Researcher: The target is a TIGR02757 family protein from Helicobacter.

Target sequence: MHSPIKLPKSLSKKFLYHLLEEQYEAFNHYHAISIDYPDPLGIARKFKNEKVALFCALFAYGNARAIVRFLESCKLDCLQESQFTQCTLKPYRFQTRDEIQDFFEVLLEVESLYEIFYKHYKKDSLLKGIESLQYLLYQKLSRTTSGLEFLIGKPQSNSPLKRWNMFLRWMVRKDSVDLGMWEGIRTSDLILPLDTHTFRVCQRLGILKRKSYDLKAALEASEFLRGLNPKDPIKYDFALYRIGQLGLI

Starting binder sequence: SEEEKLRKELGEAFLEYAKKKFGDEYAEVKEDLKEDLSKFETIDEETLKFFKKIAEERKKEKQ

Co-folded model of the target and the binder:
Amino acid sequence: MHSPIKLPKSLSKKFLYHLLEEQYEAFNHYHAISIDYPDPLGIARKFKNEKVALFCALFAYGNARAIVRFLESCKLDCLQESQFTQCTLKPYRFQTRDEIQDFFEVLLEVESLYEIFYKHYKKDSLLKGIESLQYLLYQKLSRTTSGLEFLIGKPQSNSPLKRWNMFLRWMVRKDSVDLGMWEGIRTSDLILPLDTHTFRVCQRLGILKRKSYDLKAALEASEFLRGLNPKDPIKYDFALYRIGQLGLI
Amino acid sequence: SEEEKLRKELGEAFLEYAKKKFGDEYAEVKEDLKEDLSKFETIDEETLKFFKKIAEERKKEKQ
């Protein structure tokens, strides 16, 4: 059970730091994700596999319970084992069954998401790493549809890239919630996975002043958090998400 | 209100798109899509942007 958070009249950085640390500790445990508090990471963490993690992260749009039910219908064990199969018998929101199958088969063909991402991250930036994976996925698709474009996202868009940055948080950070499967990427370089709820929470907390929900907002929030915790600014993401989900402020 | 009018227009355009796109599978996504459209304040920005893109593409096809 989680109590509403009382905010003082004036929000100092010192107060905010202690609030975020308290909320991080409150939500940094294995059972913070459960049947009562569903999250796609709860599925992804069962497999210890980057392809399964990306599949779970990119389909993480819409209602959290609906996301988990959909992911449970998918043969993610076959993806982990690189075994061809019919991924699911179900469509999901904006993707037909055939589009989901196309994406599943593309992931079967990829040898290493990490190697492609890391190469471009080291040469350029985190965002170029994301872009390189988007191009890789589009290159392997036999056809592109509006549904698949929504799923993968448009390279070089001005969107916050929430689902991609959530994937990177899972892979790069290691704690009781995040998986830590990818090495050599600085946690200080991560970008806050900014969804609409986290956006509003950040505005209420003074982390964000920008009114537009876009990539610049995600970068602004990330820079603010880096001022509070230079080495691991994005550790607070899951707690911020839960605060918004549970309406604690 | 203007937000309600916009939501209705986008929702109708998207449901027409979805019927054609999903064919026999439409019944399996229909209720989730209607739920999204009925809760304007809960529609995330990514989903709303997608609906707007679909509505614009339909206008171009009619021209």

Modeller: All structures and binding outcomes here are computational predictions, and none has been measured.

Researcher: What does Phe50Val do, in the binder's third helix?

Modeller: It ranks far worse than the starting design. Phe50 lies against the target's Phe94, Ser146 and Phe150, whereas valine makes no lasting contact and the binder settles into a different position. The small side chain probably cannot span this aromatic patch.

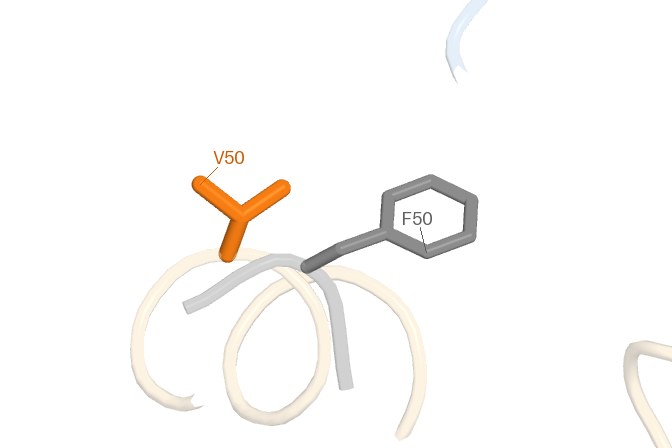
Phe50Val in overlay, with no target residue near enough to draw; close-ups show old side chains in gray, new ones in orange and target residues in blue. Dashes in these pictures mark polar contacts in a single prediction; only those that persist from model to model count as bonds in the text.

Researcher: And Glu25Ser, in the loop after the first helix?

Modeller: That mutant ranks worse. Glu25 forms a salt bridge with the target's Arg97 and a hydrogen bond to its backbone. Serine still touches the target's Pro91 but loses both links, presumably because it is short and uncharged.

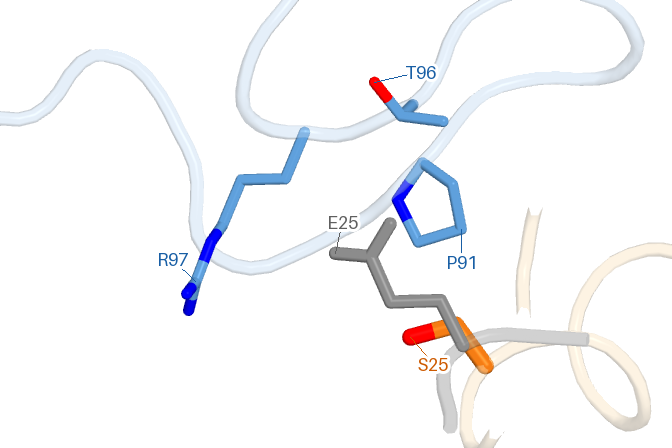
Glu25Ser with the target's Pro91, Thr96 and Arg97.

Researcher: How does Phe22Glu fare, in the first helix?

Modeller: Far worse. Phe22 nestles against the target's Pro91, Phe94, Gln95 and Thr96, and with glutamate the complex cannot be modelled reliably. Burying a charge where a nonpolar ring sat is probably costly.

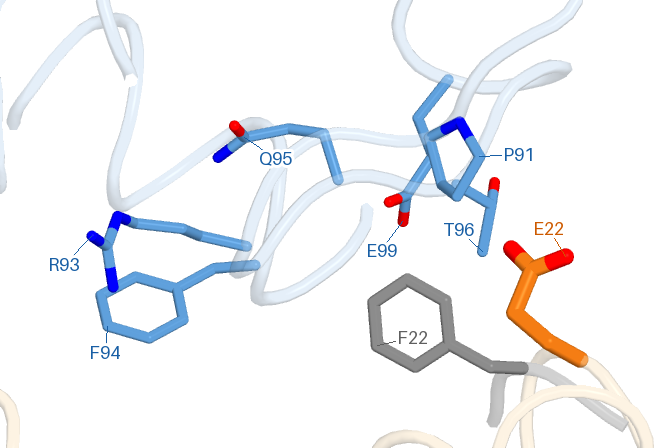
Phe22Glu overlaid on the starting pose, with the target's Pro91, Arg93, Phe94, Gln95, Thr96 and Glu99.

Researcher: What about Glu57Ser, in the third helix?

Modeller: The ranking is essentially unchanged, so the starting design stays the current lead. Glu57 only grazes the target's Ser146, and serine gives up that touch, which seems to matter little.

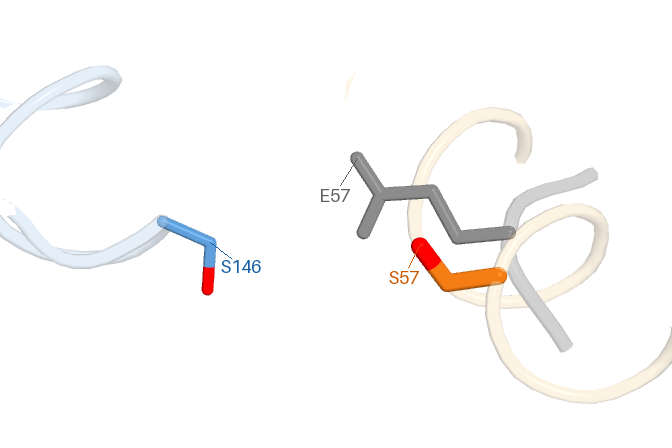
Glu57Ser with the target's Ser146.

Researcher: What happens with Val29Gln, in the second helix?

Modeller: It ranks far worse. Val29 rests against the target's Pro91, Tyr92 and Arg93, while the mutant has no dependable predicted placement. A longer, polar side chain may be a poor fit for this close contact.

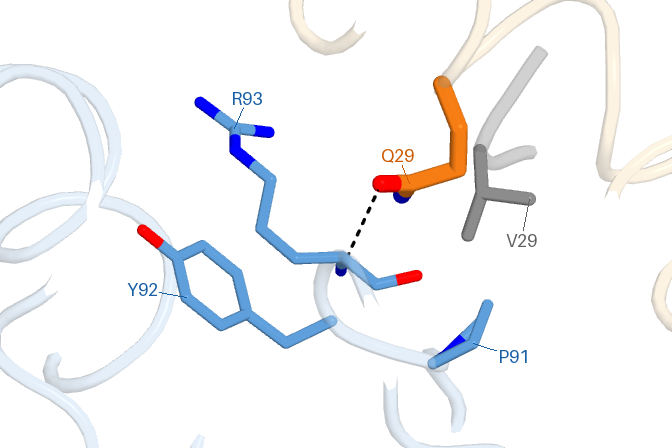
Val29Gln with the target's Pro91, Tyr92 and Arg93.

Researcher: Back at the binder's position 25, what does Glu25Gly do?

Modeller: Glycine ranks far worse, a larger drop than serine's. It also loses the links to the target's Arg97, and it only brushes Pro91. That weaker contact, perhaps with a floppier loop, could explain the difference.

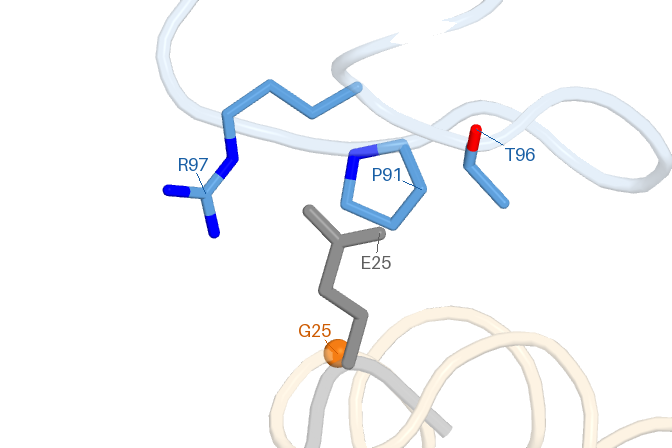
Glu25Gly with the target's Pro91, Thr96 and Arg97.

Researcher: And Thr47Leu, in the third helix?

Modeller: This mutant ranks far worse. Threonine touches the target's Phe94, and leucine reaches Phe150 as well. Hydrogen bonds also appear from the binder's Tyr17 to the target's Ser146, and from its Lys21 to the target's Phe94 backbone. These gains do not explain the drop, though the extra bulk may crowd the site.

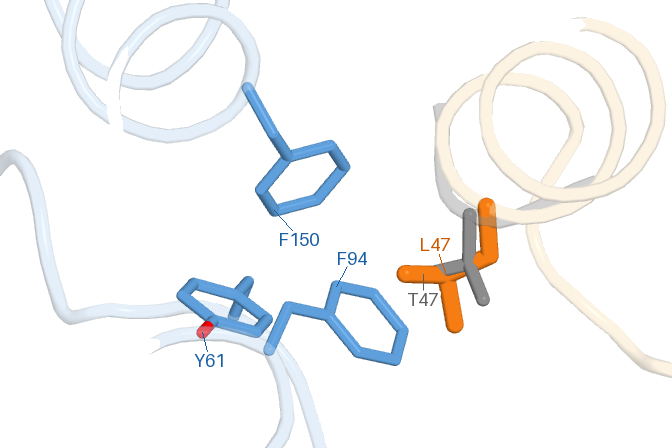
Thr47Leu with the target's Tyr61, Phe94 and Phe150.

Researcher: How does Phe51Tyr compare, one turn along that helix?

Modeller: It ranks better and becomes the current lead. Tyrosine keeps the ring contact with the target's Phe94 while adding a hydroxyl, and the binder's Tyr17 gains a hydrogen bond to the target's Ser146. That bond may help, but it also appears with Thr47Leu, so it is no guarantee of improvement.

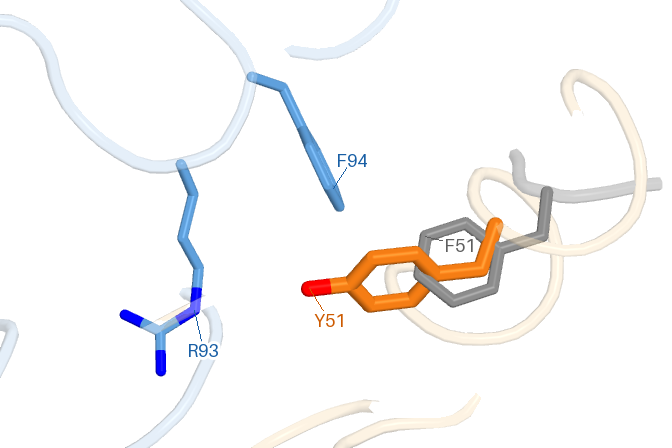
Phe51Tyr with the target's Arg93 and Phe94.

Researcher: With Tyr51 in place, what does Glu41Ala do, in the loop before the third helix?

Modeller: It ranks far worse than the current lead. Neither residue keeps contact with the target, although the bond from the binder's Tyr17 to the target's Ser146 disappears. The cause is unclear and may involve the loop's shape or charge.

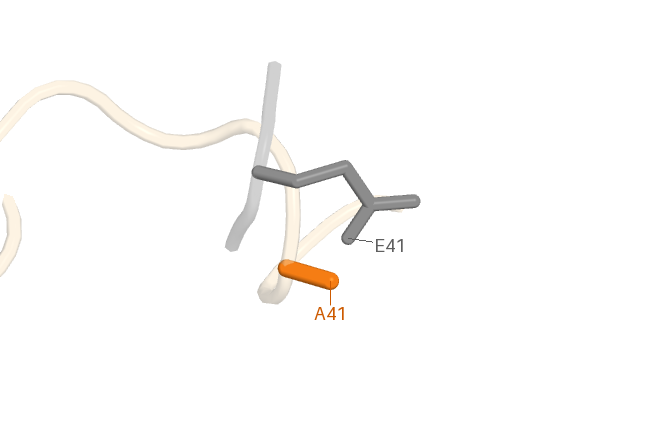
Glu41Ala in overlay, with no target residue near enough to draw.

Researcher: What about Lys19Arg, in the first helix?

Modeller: That ranks better, so the current lead now carries Arg19 and Tyr51. Neither lysine nor arginine engages the target, suggesting an indirect effect. The binder's Asp44 gains a hydrogen bond to the target's Thr196, and its Val29 trades contact with the target's Pro91 for Arg93. Meanwhile the binder's Tyr17 loses its bond to Ser146, and Glu25 loses its bond to the Arg97 backbone while keeping the salt bridge.

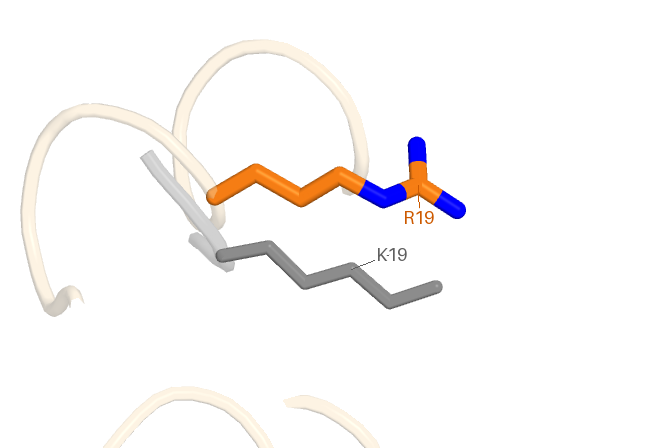
Lys19Arg, with no target residue near enough to draw.

Researcher: And Leu33Ile, in the second helix?

Modeller: It ranks worse. In the current lead, Leu33 has no persistent target contact, and isoleucine only skims the target's Arg93 and Phe94. The binder's Glu25 and Val29 regain their earlier contacts, but its Asp44 loses the bond to Thr196. Isoleucine's branching near the backbone may suit this helix less well.

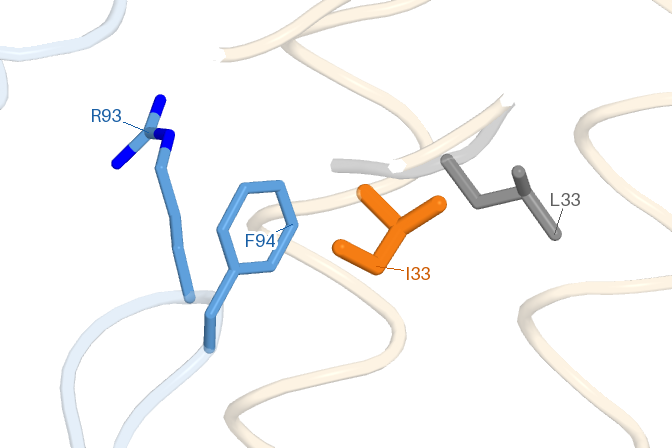
Leu33Ile with the target's Arg93 and Phe94.

Researcher: How does Val29Ile do?

Modeller: Worse than the current lead. Valine contacts the target's Arg93, whereas isoleucine leans on Pro91 instead. The binder's Glu25 regains its backbone bond, but Asp44 again lets go of the target's Thr196. Together with the glutamine result, this suggests little room for anything larger than valine.

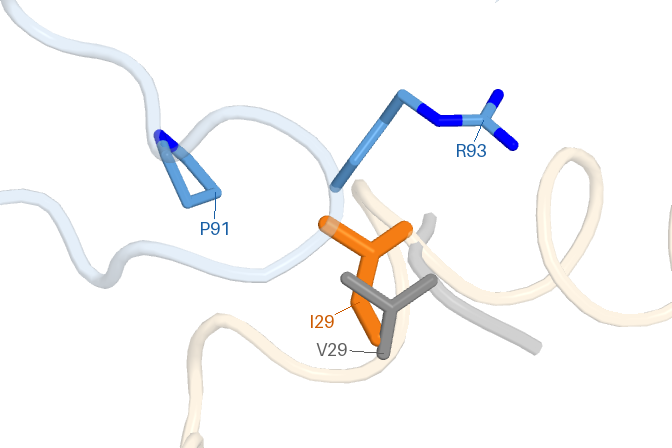
Val29Ile with the target's Pro91 and Arg93.

Researcher: What comes of Lys53Phe, in the third helix?

Modeller: The mutant ranks far worse. Lys53 forms a salt bridge with the target's Glu149, while phenylalanine merely grazes Ser146. The binder's Val29 and Asp32 also stop resting against the target's Arg93, and the Asp44 bond goes. A neutral ring seems a poor replacement for a positive charge facing an acid.

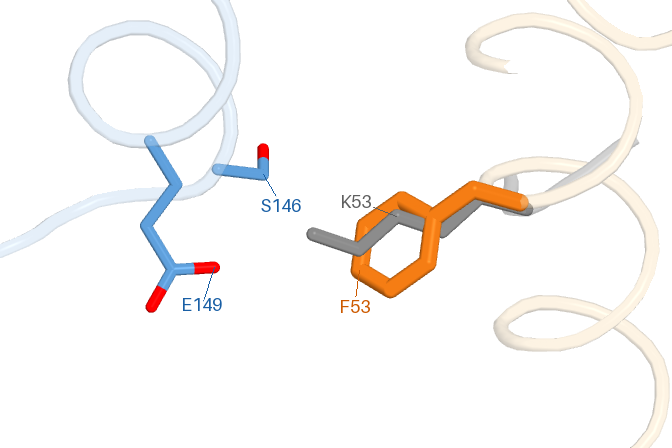
Lys53Phe with the target's Ser146 and Glu149.

Researcher: And Arg58Tyr, further along that helix?

Modeller: It ranks far worse, although neither side chain holds on to the target. The binder's Asp32 loses its packing against the target's Arg93 and the Asp44 bond disappears, while its Lys21, Glu25 and Val29 gain contacts. These scattered changes give no clear explanation.

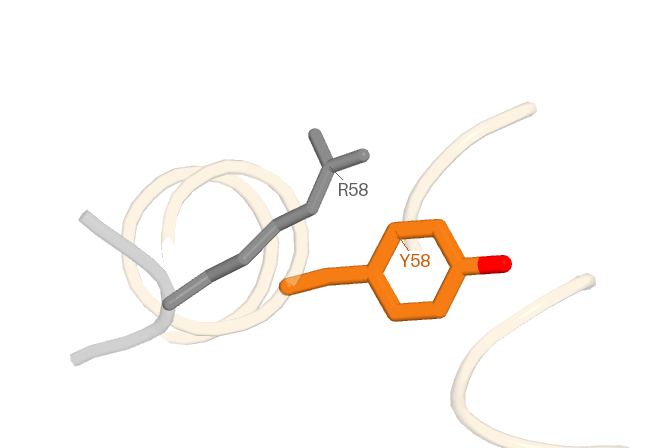
Arg58Tyr, with no target residue near enough to draw.

Researcher: What does Glu41Ala do now that Arg19 is present?

Modeller: Again it ranks far worse. Here Glu41 lightly touches the target's Arg200, and alanine does not. The Asp44 bond is also lost as other contacts rearrange. Attraction to that arginine might contribute, but the earlier drop comes without such a contact, so a role in supporting the loop is also plausible.

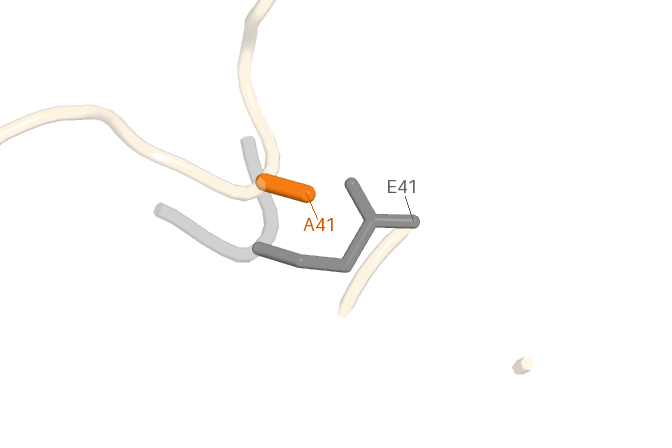
Glu41Ala in the Arg19 binder, with no target residue near enough to draw.

Researcher: What about Phe50Leu?

Modeller: Leucine ranks far worse, as valine does. It retains contact with the target's Phe94 and Phe150 but loses Ser146. The binder moves, breaking its Lys53 salt bridge and Asp44 bond. The two substitutions suggest that this site needs a broad, flat ring as well as hydrophobicity.

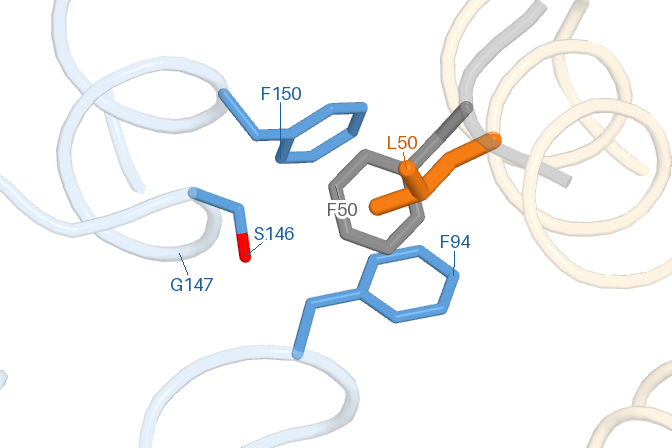
Phe50Leu with the target's Phe94, Ser146, Gly147 and Phe150.

Researcher: How does Glu46Ile fare, near the start of the third helix?

Modeller: Its ranking is far worse. Glu46 lies along the target's Phe150 and forms a salt bridge with Arg163, and with isoleucine the binder's placement becomes uncertain. Glutamate probably suits the site by offering a carbon chain to the ring and a charge to the arginine.

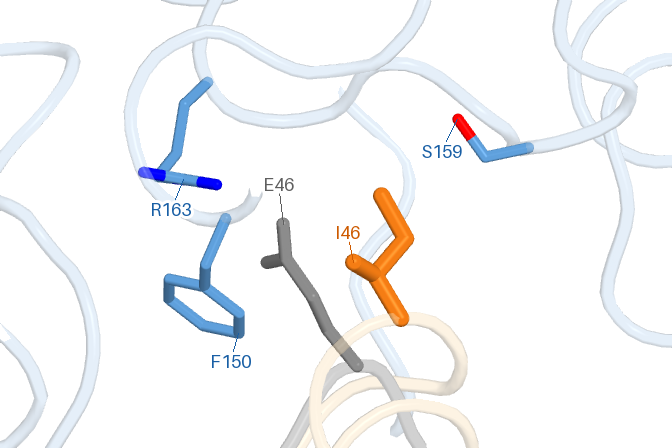
Glu46Ile with the target's Phe150, Ser159 and Arg163.

Researcher: And Asp44Thr, in the loop just before it?

Modeller: It ranks far worse. Aspartate hydrogen-bonds to the target's Thr196, which threonine only brushes. The binder's Asp32 also loses its packing against the target's Arg93, despite gains at the binder's Glu25, Val29 and Leu33. The carboxylate is probably the better hydrogen-bond acceptor here.

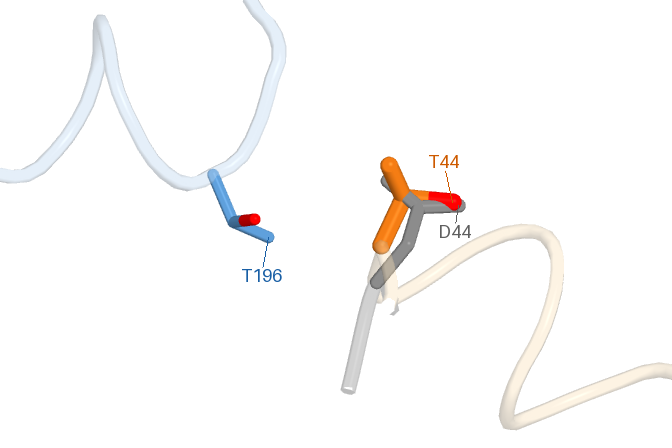
Asp44Thr with the target's Thr196.

Researcher: Which design comes out on top overall?

Modeller: The one carrying Phe51Tyr and Lys19Arg. It ranks far better than the starting design, and its interface is predicted with confidence.

Final binder sequence: SEEEKLRKELGEAFLEYARKKFGDEYAEVKEDLKEDLSKFETIDEETLKFYKKIAEERKKEKQ

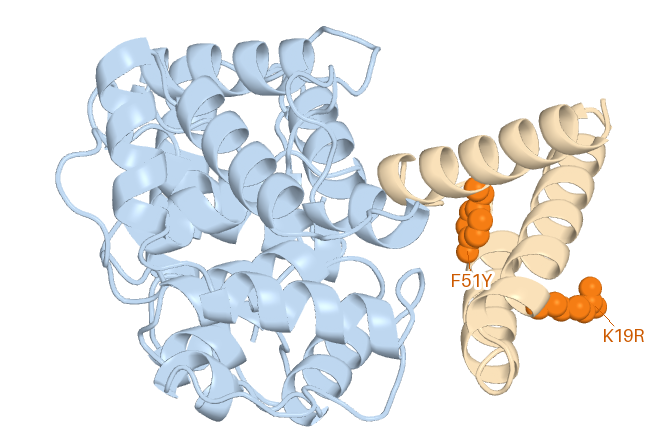
The final complex, with the target in pale blue, the binder in pale orange and the substituted side chains as orange spheres.

Researcher: What does this target want from a binder?

Modeller: The predictions favor aromatic rings around the target's Phe94, supplied by the binder's Phe14, Phe22, Phe50 and Tyr51, with Phe50 also reaching the target's Phe150. They favor compact side chains at the binder's Val29 and Thr47.

Around that core, they favor complementary charges: the binder's Glu25 with the target's Arg97, Glu46 with Arg163, and Lys53 with Glu149. The binder's Asp44 supplies a hydrogen bond to the target's Thr196. Salt bridges from the binder's Lys21 to Glu99, and from Asp32 and Asp36 to Arg93, are also modelled but not probed by substitution.

The changes to avoid are replacing the ring at binder position 22 with a charge or at 50 with an aliphatic side chain, enlarging 29 or 47, and removing the paired charges or the Asp44 carboxylate. Arg19, Leu33, Glu41 and Arg58 are worth keeping despite little direct contact, since in these predictions a residue can matter without touching the target.